The target is the transcription regulator PadR N-terminal domain-containing protein from Lichenibacterium.

Target sequence: MISSGDLSILRWLVRRESASASAIGAACAMSPGEVRSRLAAMENQRAIASRLDKSVTPPRRVYLLTAEGRRSVGFDAVSLRNG

Starting minibinder sequence: DQRDRDFREMLGDLVQIILEDLPTEAGARALVAANLAAYRPSLTPEQVEEFHRVTEEAIQIVAAREAA

This is the structural model for those sequences.
Amino acid sequence: MISSGDLSILRWLVRRESASASAIGAACAMSPGEVRSRLAAMENQRAIASRLDKSVTPPRRVYLLTAEGRRSVGFDAVSLRNG
Amino acid sequence: DQRDRDFREMLGDLVQIILEDLPTEAGARALVAANLAAYRPSLTPEQVEEFHRVTEEAIQIVAAREAA
């Protein structure tokens, strides 16, 4: 279910509280269309969630890992070192 | 203009990633090149020029840190 492109996004988000689609695209070198498509699919699958960041003007949507998304990456210091 | 706002958002985010996450000039140049290739179809000539100017400045900061 998780593609290599989706995994790249999830792995980058592991180290952040949240990030906009533009930040994710820049970090993963994905086109705007590709990143939006992947984020929509991952949100539908509950691997990520989104919220509105009102600390900026205009407000921007940011994405964060859910508990399910964290399990999909397998991110645990022990798991990453052993894996 | 929404396109200009989107471009400035992307560029700001890219610069932050270069300065905070990338330890080498080579890595920074590779990420910049990949982003330019991904975004080029949606950029105006003025935006391409600004992209190069701003990212080169960020790359030089990384290069200076790497050389130190």
């Amino acid at each position: 279910m998780i593609s290599s492109g989706d995994l790249s996004i999830l792995r980058w988000l592991v180290r952040r509280e949240s990030a906009s689609a533009s930040a994710i695209g820049a970090a993963c070198a994905m086109s705007p269309g590709e990143v939006r498509s992947r984020l929509a699919a991952m949100e539908n699958q509950r691997a990520i969630a989104s919220r509105l960041d009102k600390s900026v003007t205009p407000p921007r949507r940011v994405y964060l890992l859910t508990a399910e998304g964290r399990r999909s990456v397998g991110f645990d210091a022990v798991s990453l070192r052993n894996g | 203009d929404q396109r200009d706002r989107d471009f400035r958002e992307m560029l700001g985010d890219l610069v932050q990633i270069i300065l905070e996450d990338l330890p080498t000039e080579a890595g920074a140049r590779a990420l910049v090149a990949a982003n330019l290739a991904a975004y080029r179809p949606s950029l105006t000539p003025e935006q391409v020029e600004e992209f190069h100017r701003v990212t080169e400045e960020a790359i030089q900061i990384v290069a200076a840190r790497e050389a130190a």

All structures and changes in binding described here were predicted by computation, and none was checked by measurement.

The first step changed the binder's Glu9 to Leu, Leu14 to Phe and Asn35 to Ser. Glu9 had formed a salt bridge with target Arg60, Leu14 had rested on target Ala26, and Asn35 had hydrogen-bonded to that alanine's backbone. Computed binding went down sharply, and the starting design remained the reference. No reliable complex was modelled; the loss of two polar contacts was a possible cause.

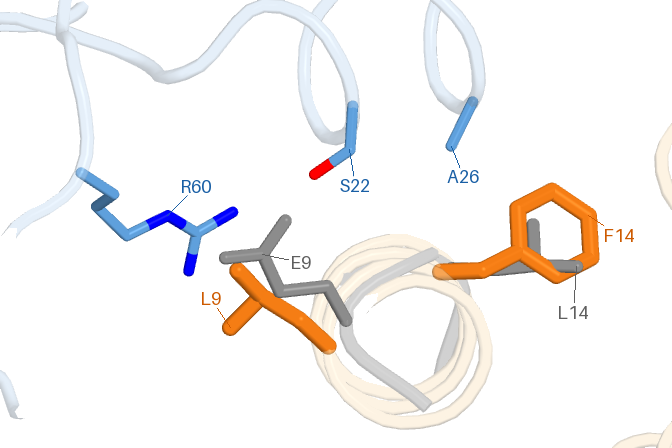
Glu9 to Leu and Leu14 to Phe are overlaid on the earlier pose, with old side chains gray, new ones orange, and target Ser22, Ala26 and Arg60 blue. These views use one predicted model apiece and draw its polar contacts as dashes; the text follows the consensus of the predictions, so the two can differ.

In the binder's second helix, Tyr39 to Trp was paired with Ser42 to Phe. Tyr39 had lain against target Pro32, while Ser42 had no steady partner. The variant was far superior by the score and became the reference. Trp39 stayed on Pro32, Phe42 grazed target Ser31, and binder Leu14 loosened from target Ala26. The broader indole may have covered the proline better, although neither mutation was tested alone.

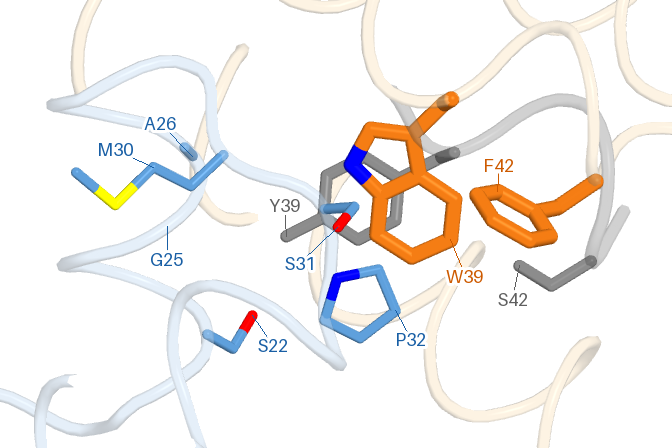
Tyr39 to Trp and Ser42 to Phe appear with target Ser31 and Pro32.

Asp1 to Ser altered the binder's N-terminal residue, which had no lasting contact with the target. Computed binding went up, and the mutation was carried forward. Serine found no partner either, so the contacts did not explain the gain.

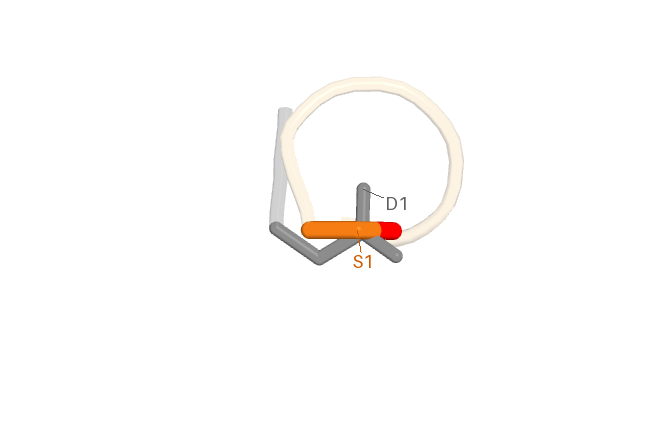
Asp1 to Ser is shown, with no target residue near enough to draw.

Met10 to Glu replaced a first-helix residue whose backbone hydrogen-bonded to target Ser22. This design was expected to be a much weaker binder and was dropped. It could not be placed confidently on the target, perhaps because a charge was poorly tolerated where a nonpolar chain had been.

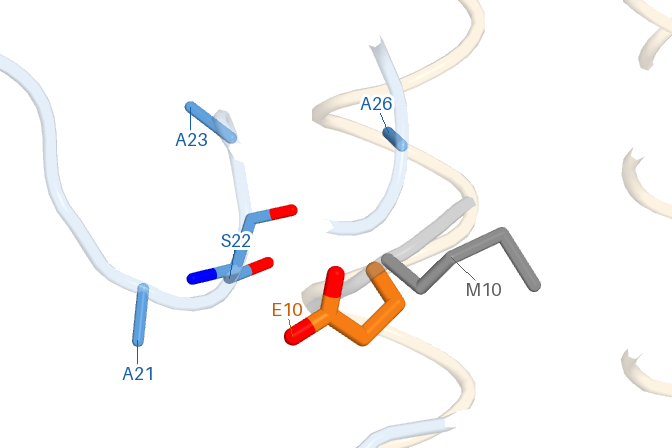
Met10 to Glu is overlaid on the earlier pose beside target Ser22, Ala23 and Ala26.

The next step made three second-helix mutations: Ala30 to Arg, Ala34 to Arg and Ala38 to Ile. Ala30 had no steady contact, Ala34 brushed target Ala29, and Ala38 touched target Met30. The result was superior by the score, and all three entered the reference. Arg30 remained free, Arg34 leaned on Ala29, and Ile38 spanned target Ala29, Met30 and Ser31. Fuller coverage of this loop probably outweighed the losses elsewhere, which included a salt bridge from binder Asp6 to target Arg36.

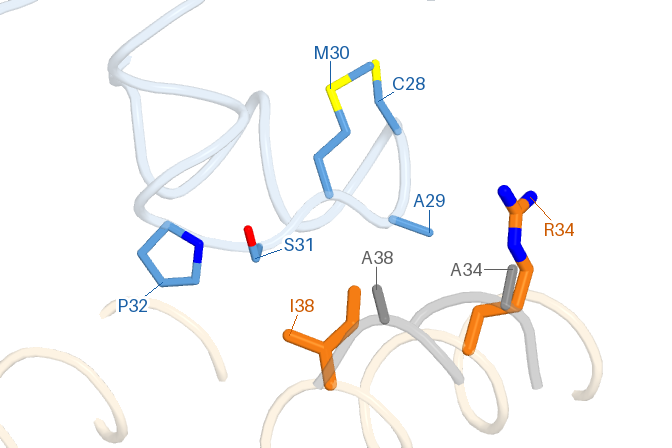
Ala38 to Ile and Ala34 to Arg face target Ala29, Met30 and Ser31.

Leu14 to Pro changed a residue that by now only skimmed target Ala26. Computed binding fell steeply, so leucine stayed. No dependable binding mode emerged. Proline lacks a backbone amide hydrogen and likely disrupted the first helix.

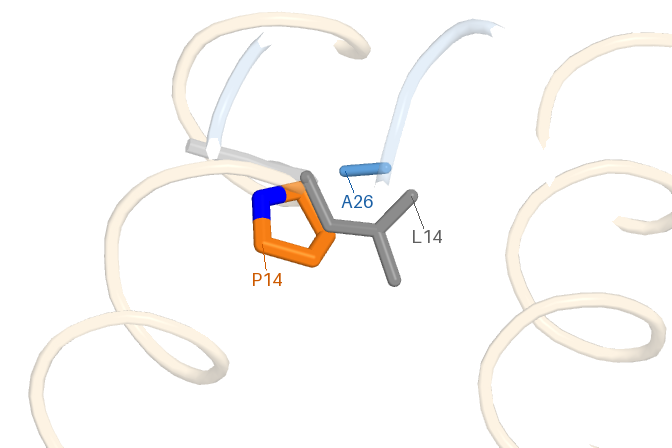
Leu14 to Pro is shown near target Ala26.

Ile38 to Trp enlarged the side chain lying across target Ala29, Met30 and Ser31. By the score, it was far inferior to the reference. Tryptophan retained Met30 and Ser31 but exchanged packing against Ala29 for a hydrogen bond to its backbone, while binder Asp21 lost its packing against target Trp12. The bulky ring may have shifted how the binder sat.

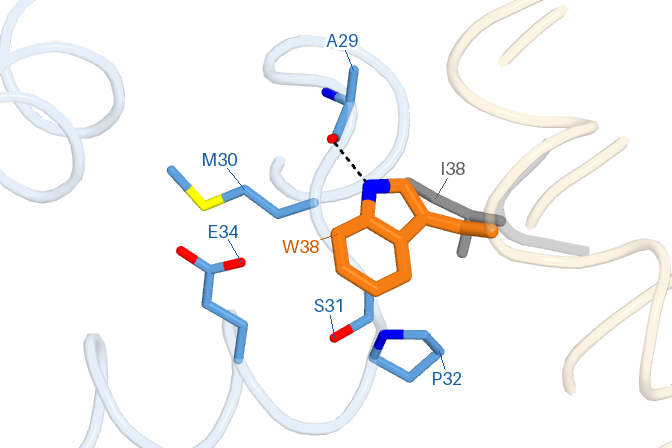
Ile38 to Trp appears beside target Ala29, Met30 and Ser31.

Glu9 to Arg reversed the charge of a residue that touched target Ser22 and paired with target Arg60. Computed binding was essentially unchanged, and Glu9 was kept. Arg9 still met Ser22 but put a positive charge near Arg60, which suggested that this salt bridge contributed little.

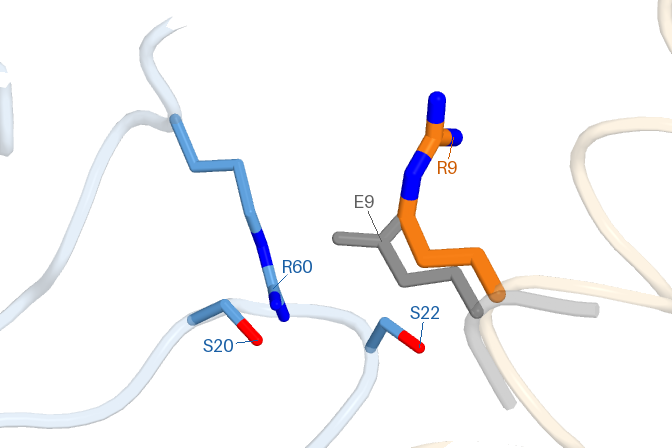
Glu9 to Arg is drawn with target Ser20, Ser22 and Arg60.

Arg34 to Tyr and Ile38 to Tyr replaced two residues that together covered target Ala29 through Ser31. A much weaker binder was predicted, and neither mutation was kept. Tyr34 lay on Ala29 and Met30 and hydrogen-bonded to the Ser31 backbone. Tyr38 reached target Pro32, which binder Trp39 no longer covered. Despite new contacts elsewhere, the rings seemed to displace a more useful arrangement.

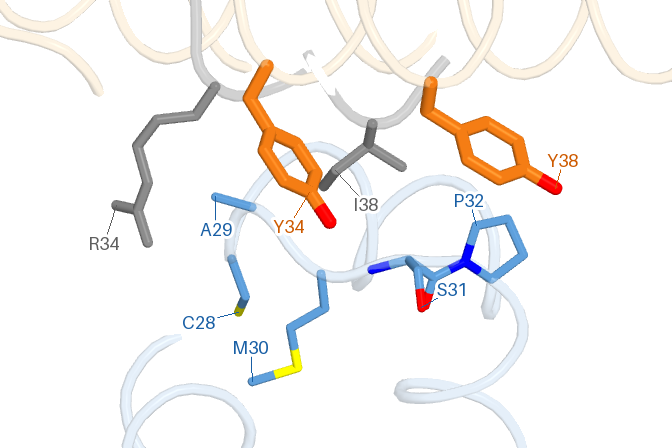
Arg34 to Tyr and Ile38 to Tyr lie alongside target Cys28 through Pro32.

Another step combined Arg34 to Ala, Asn35 to Lys and Ile38 to Lys. The original residues had engaged target Ala26 and the loop from Ala29 to Ser31. The combination was far inferior by the score and yielded no trustworthy complex. Lysines plausibly suited this uncharged surface poorly, but the three effects could not be separated.

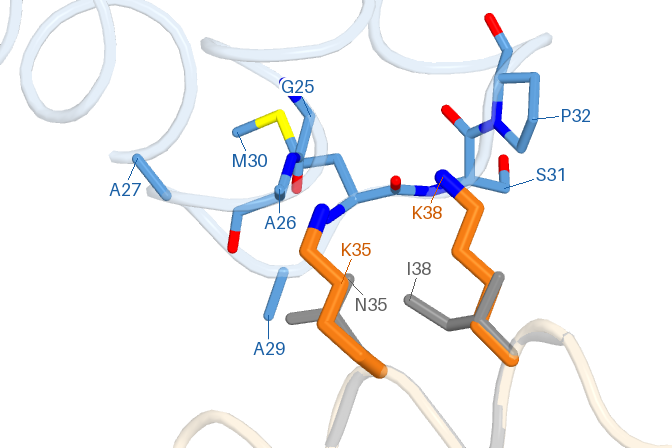
Ile38 to Lys and Asn35 to Lys are overlaid on the earlier pose near target Ala26, Ala29 and Met30.

Arg34 to Ile exchanged a side chain resting on target Ala29. Computed binding went down relative to the reference. Isoleucine touched the same alanine, so the contacts offered no explanation; its β-branched shape may have fitted this helical site less well.

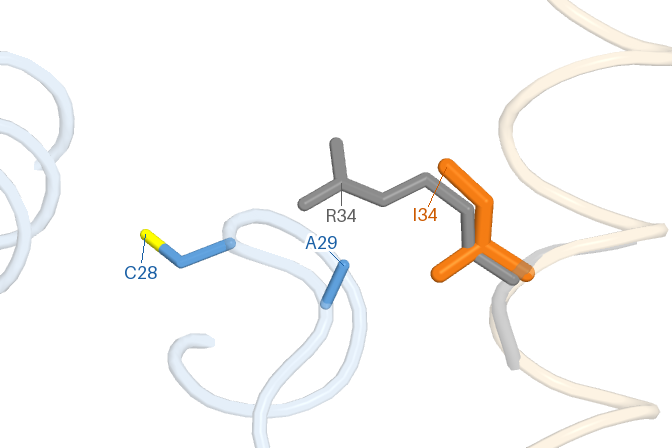
Arg34 to Ile is shown with target Cys28 and Ala29.

Asp13 to Ala came with Leu31 to Ala. Asp13 had hydrogen-bonded to target Ser22 and the Ala23 backbone and formed a salt bridge with target Arg60, while Leu31 had touched target Ala27. The variant was expected to bind more weakly and was set aside. Ala13 kept only packing against Ala23, and Ala31 had no steady contact. Either the lost polar network or the lost nonpolar contact could have been responsible.

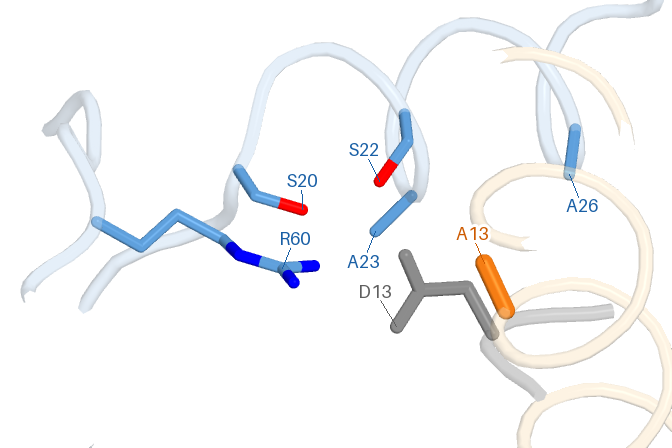
Asp13 to Ala appears near target Ser22, Ala23 and Arg60.

Arg34 to Leu again varied the residue over target Ala29. The score was about level, and arginine stayed. Leucine made the same contact, implying that charge was dispensable here. Both leucine and arginine favor helices more than isoleucine does, which might account for the ranking.

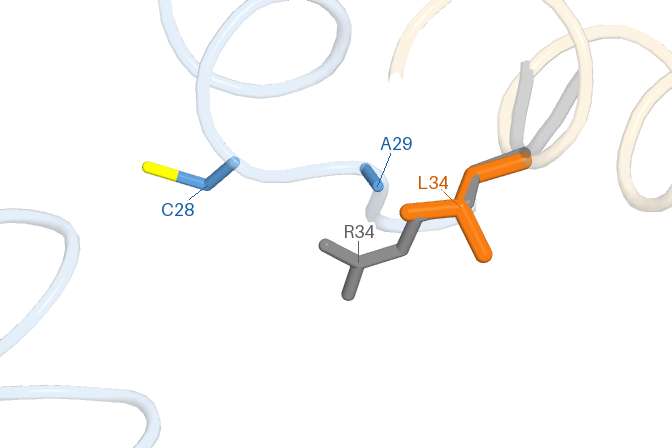
Arg34 to Leu is shown with target Cys28 and Ala29.

Glu9 to Gln and Leu31 to Trp followed. Glu9 had contacted target Ser22 and Arg60, and Leu31 target Ala27. Computed binding dropped far below that of the reference, and the binder's placement became uncertain. Since position 9 had tolerated charge reversal, crowding by Trp31 was the likelier cause.

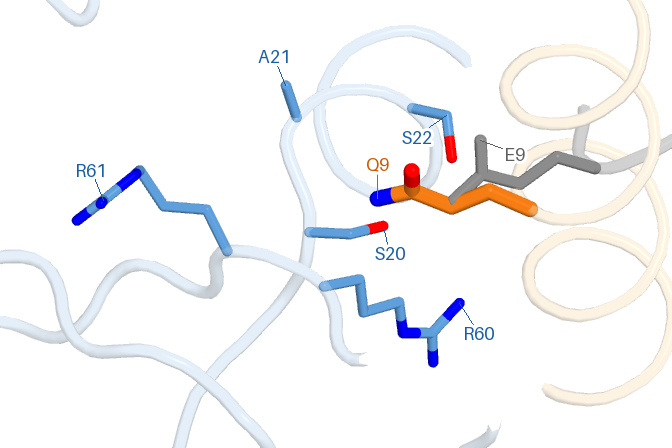
Glu9 to Gln is drawn beside target Ser22 and Arg60.

Asn35 to Val replaced the amide that sat against target Ala26 and hydrogen-bonded to its backbone. This single mutation was far inferior by the score. Valine preserved the packing but not the hydrogen bond, pointing to that bond as an important anchor.

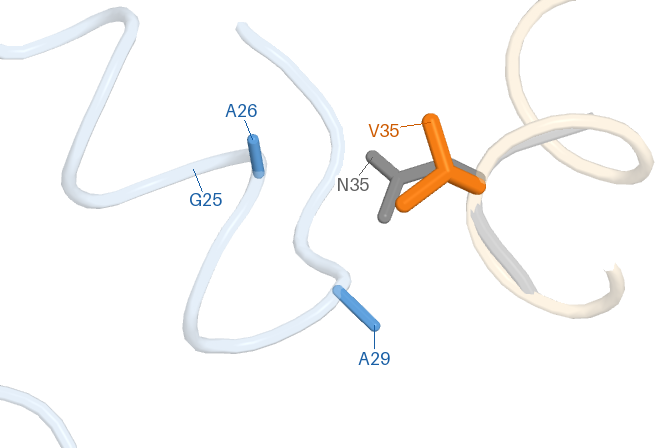
Asn35 to Val faces target Gly25, Ala26 and Ala29.

Leu31 to Phe, Arg34 to Ala and Ile38 to Lys changed the helix face that met target Ala27 and Ala29 through Ser31. The design was expected to be a far weaker binder than the reference. No credible complex was obtained, possibly because the aliphatic surface matching these residues had been disrupted.

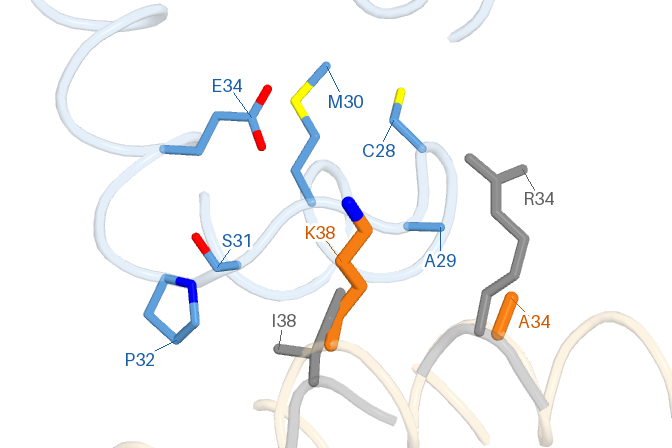
Ile38 to Lys and Arg34 to Ala appear with target Ala29, Met30 and Ser31.

Ile17 to Val and Ile38 to Ala shortened two side chains. Ile17 had nestled among target Trp12, Ala26 and Ala27, and Ile38 had covered target Ala29 through Ser31. Computed binding went down greatly, and both isoleucines were retained. Val17 no longer reached Ala26, and Ala38 merely brushed Ala29, so the smaller residues probably left the interface underfilled.

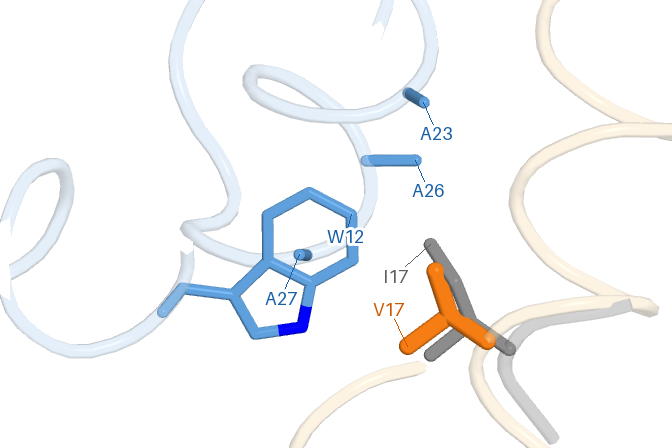
Ile17 to Val is shown among target Trp12, Ala26 and Ala27.

Glu9 to His and Ile38 to Leu altered a partner of target Arg60 and the residue spanning target Ala29 through Ser31. The pair was inferior to the reference by the score. His9 made only a backbone hydrogen bond to target Ser22, and Leu38 held Met30 and Ser31 but lost Ala29. Given the earlier tolerance at position 9, the changed shape at 38 was the more probable cause.

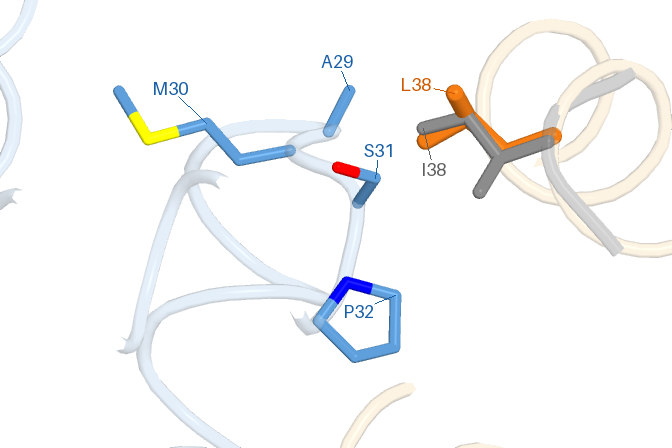
Ile38 to Leu lies beside target Ala29, Met30 and Ser31.

Ile17 to Trp was combined with Trp39 to Phe. Ile17 had contacted target Trp12, Ala26 and Ala27, and Trp39 target Pro32. A much weaker binder was expected, and no well-defined complex was found. Tryptophan may have overfilled the space at 17, though the smaller ring at 39 could also have mattered.

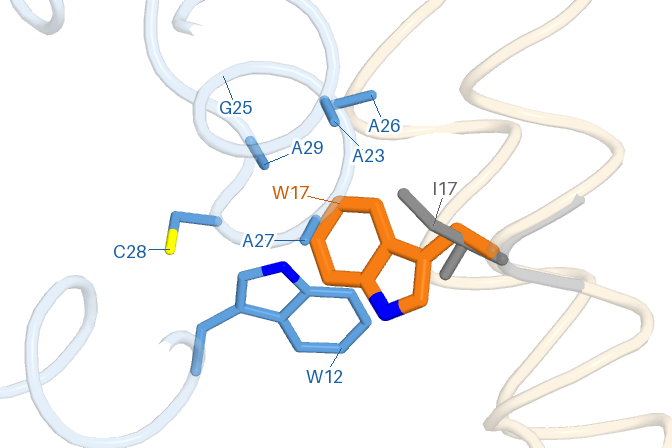
Ile17 to Trp is overlaid on the earlier pose near target Trp12, Ala26 and Ala27.

The best design overall carried Asp1 to Ser, Ala30 to Arg, Ala34 to Arg, Ala38 to Ile, Tyr39 to Trp and Ser42 to Phe. It was far superior to the start by the score, and its interface was modelled with confidence.

Final sequence: SQRDRDFREMLGDLVQIILEDLPTEAGARRLVARNLAIWRPFLTPEQVEEFHRVTEEAIQIVAAREAA

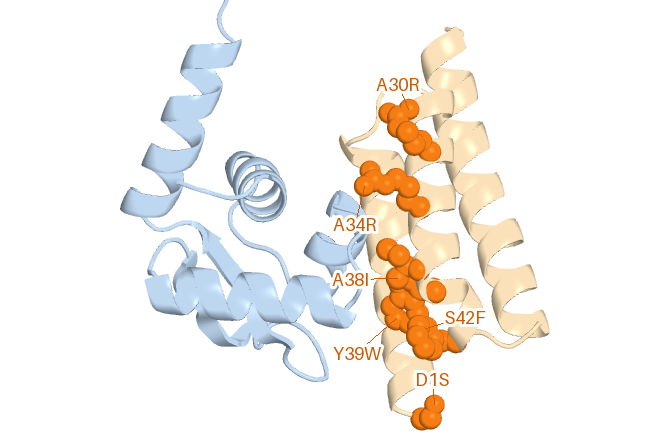
The whole final complex shows the target in pale blue, the binder in pale orange, and side chains that differ from the start as orange spheres.

The predictions favored a binder combining precise polar anchors with closely fitted nonpolar side chains. On the first helix, this meant Asp13 engaging target Ser22, Ala23 and Arg60, and a medium-sized Ile17 against target Trp12, Ala26 and Ala27. Binder Asp21 paired with target Arg16 but was never varied. On the second helix, they favored Leu31 on target Ala27, the Asn35 amide on the backbone of target Ala26, Ile38 across target Ala29 through Ser31, and a large aromatic at 39 on target Pro32. Of these, only Asn35 and Ile38 were supported by single mutations.

Binder positions 9 and 34 were more forgiving, accepting arginine and leucine respectively. The predictions disfavored glutamate at 10, proline at 14, isoleucine at 34, valine at 35 and tryptophan at 38. Combined mutations also argued, less directly, against large rings or shortened side chains at 17, 31 and 38, and against lysine at 35 or 38.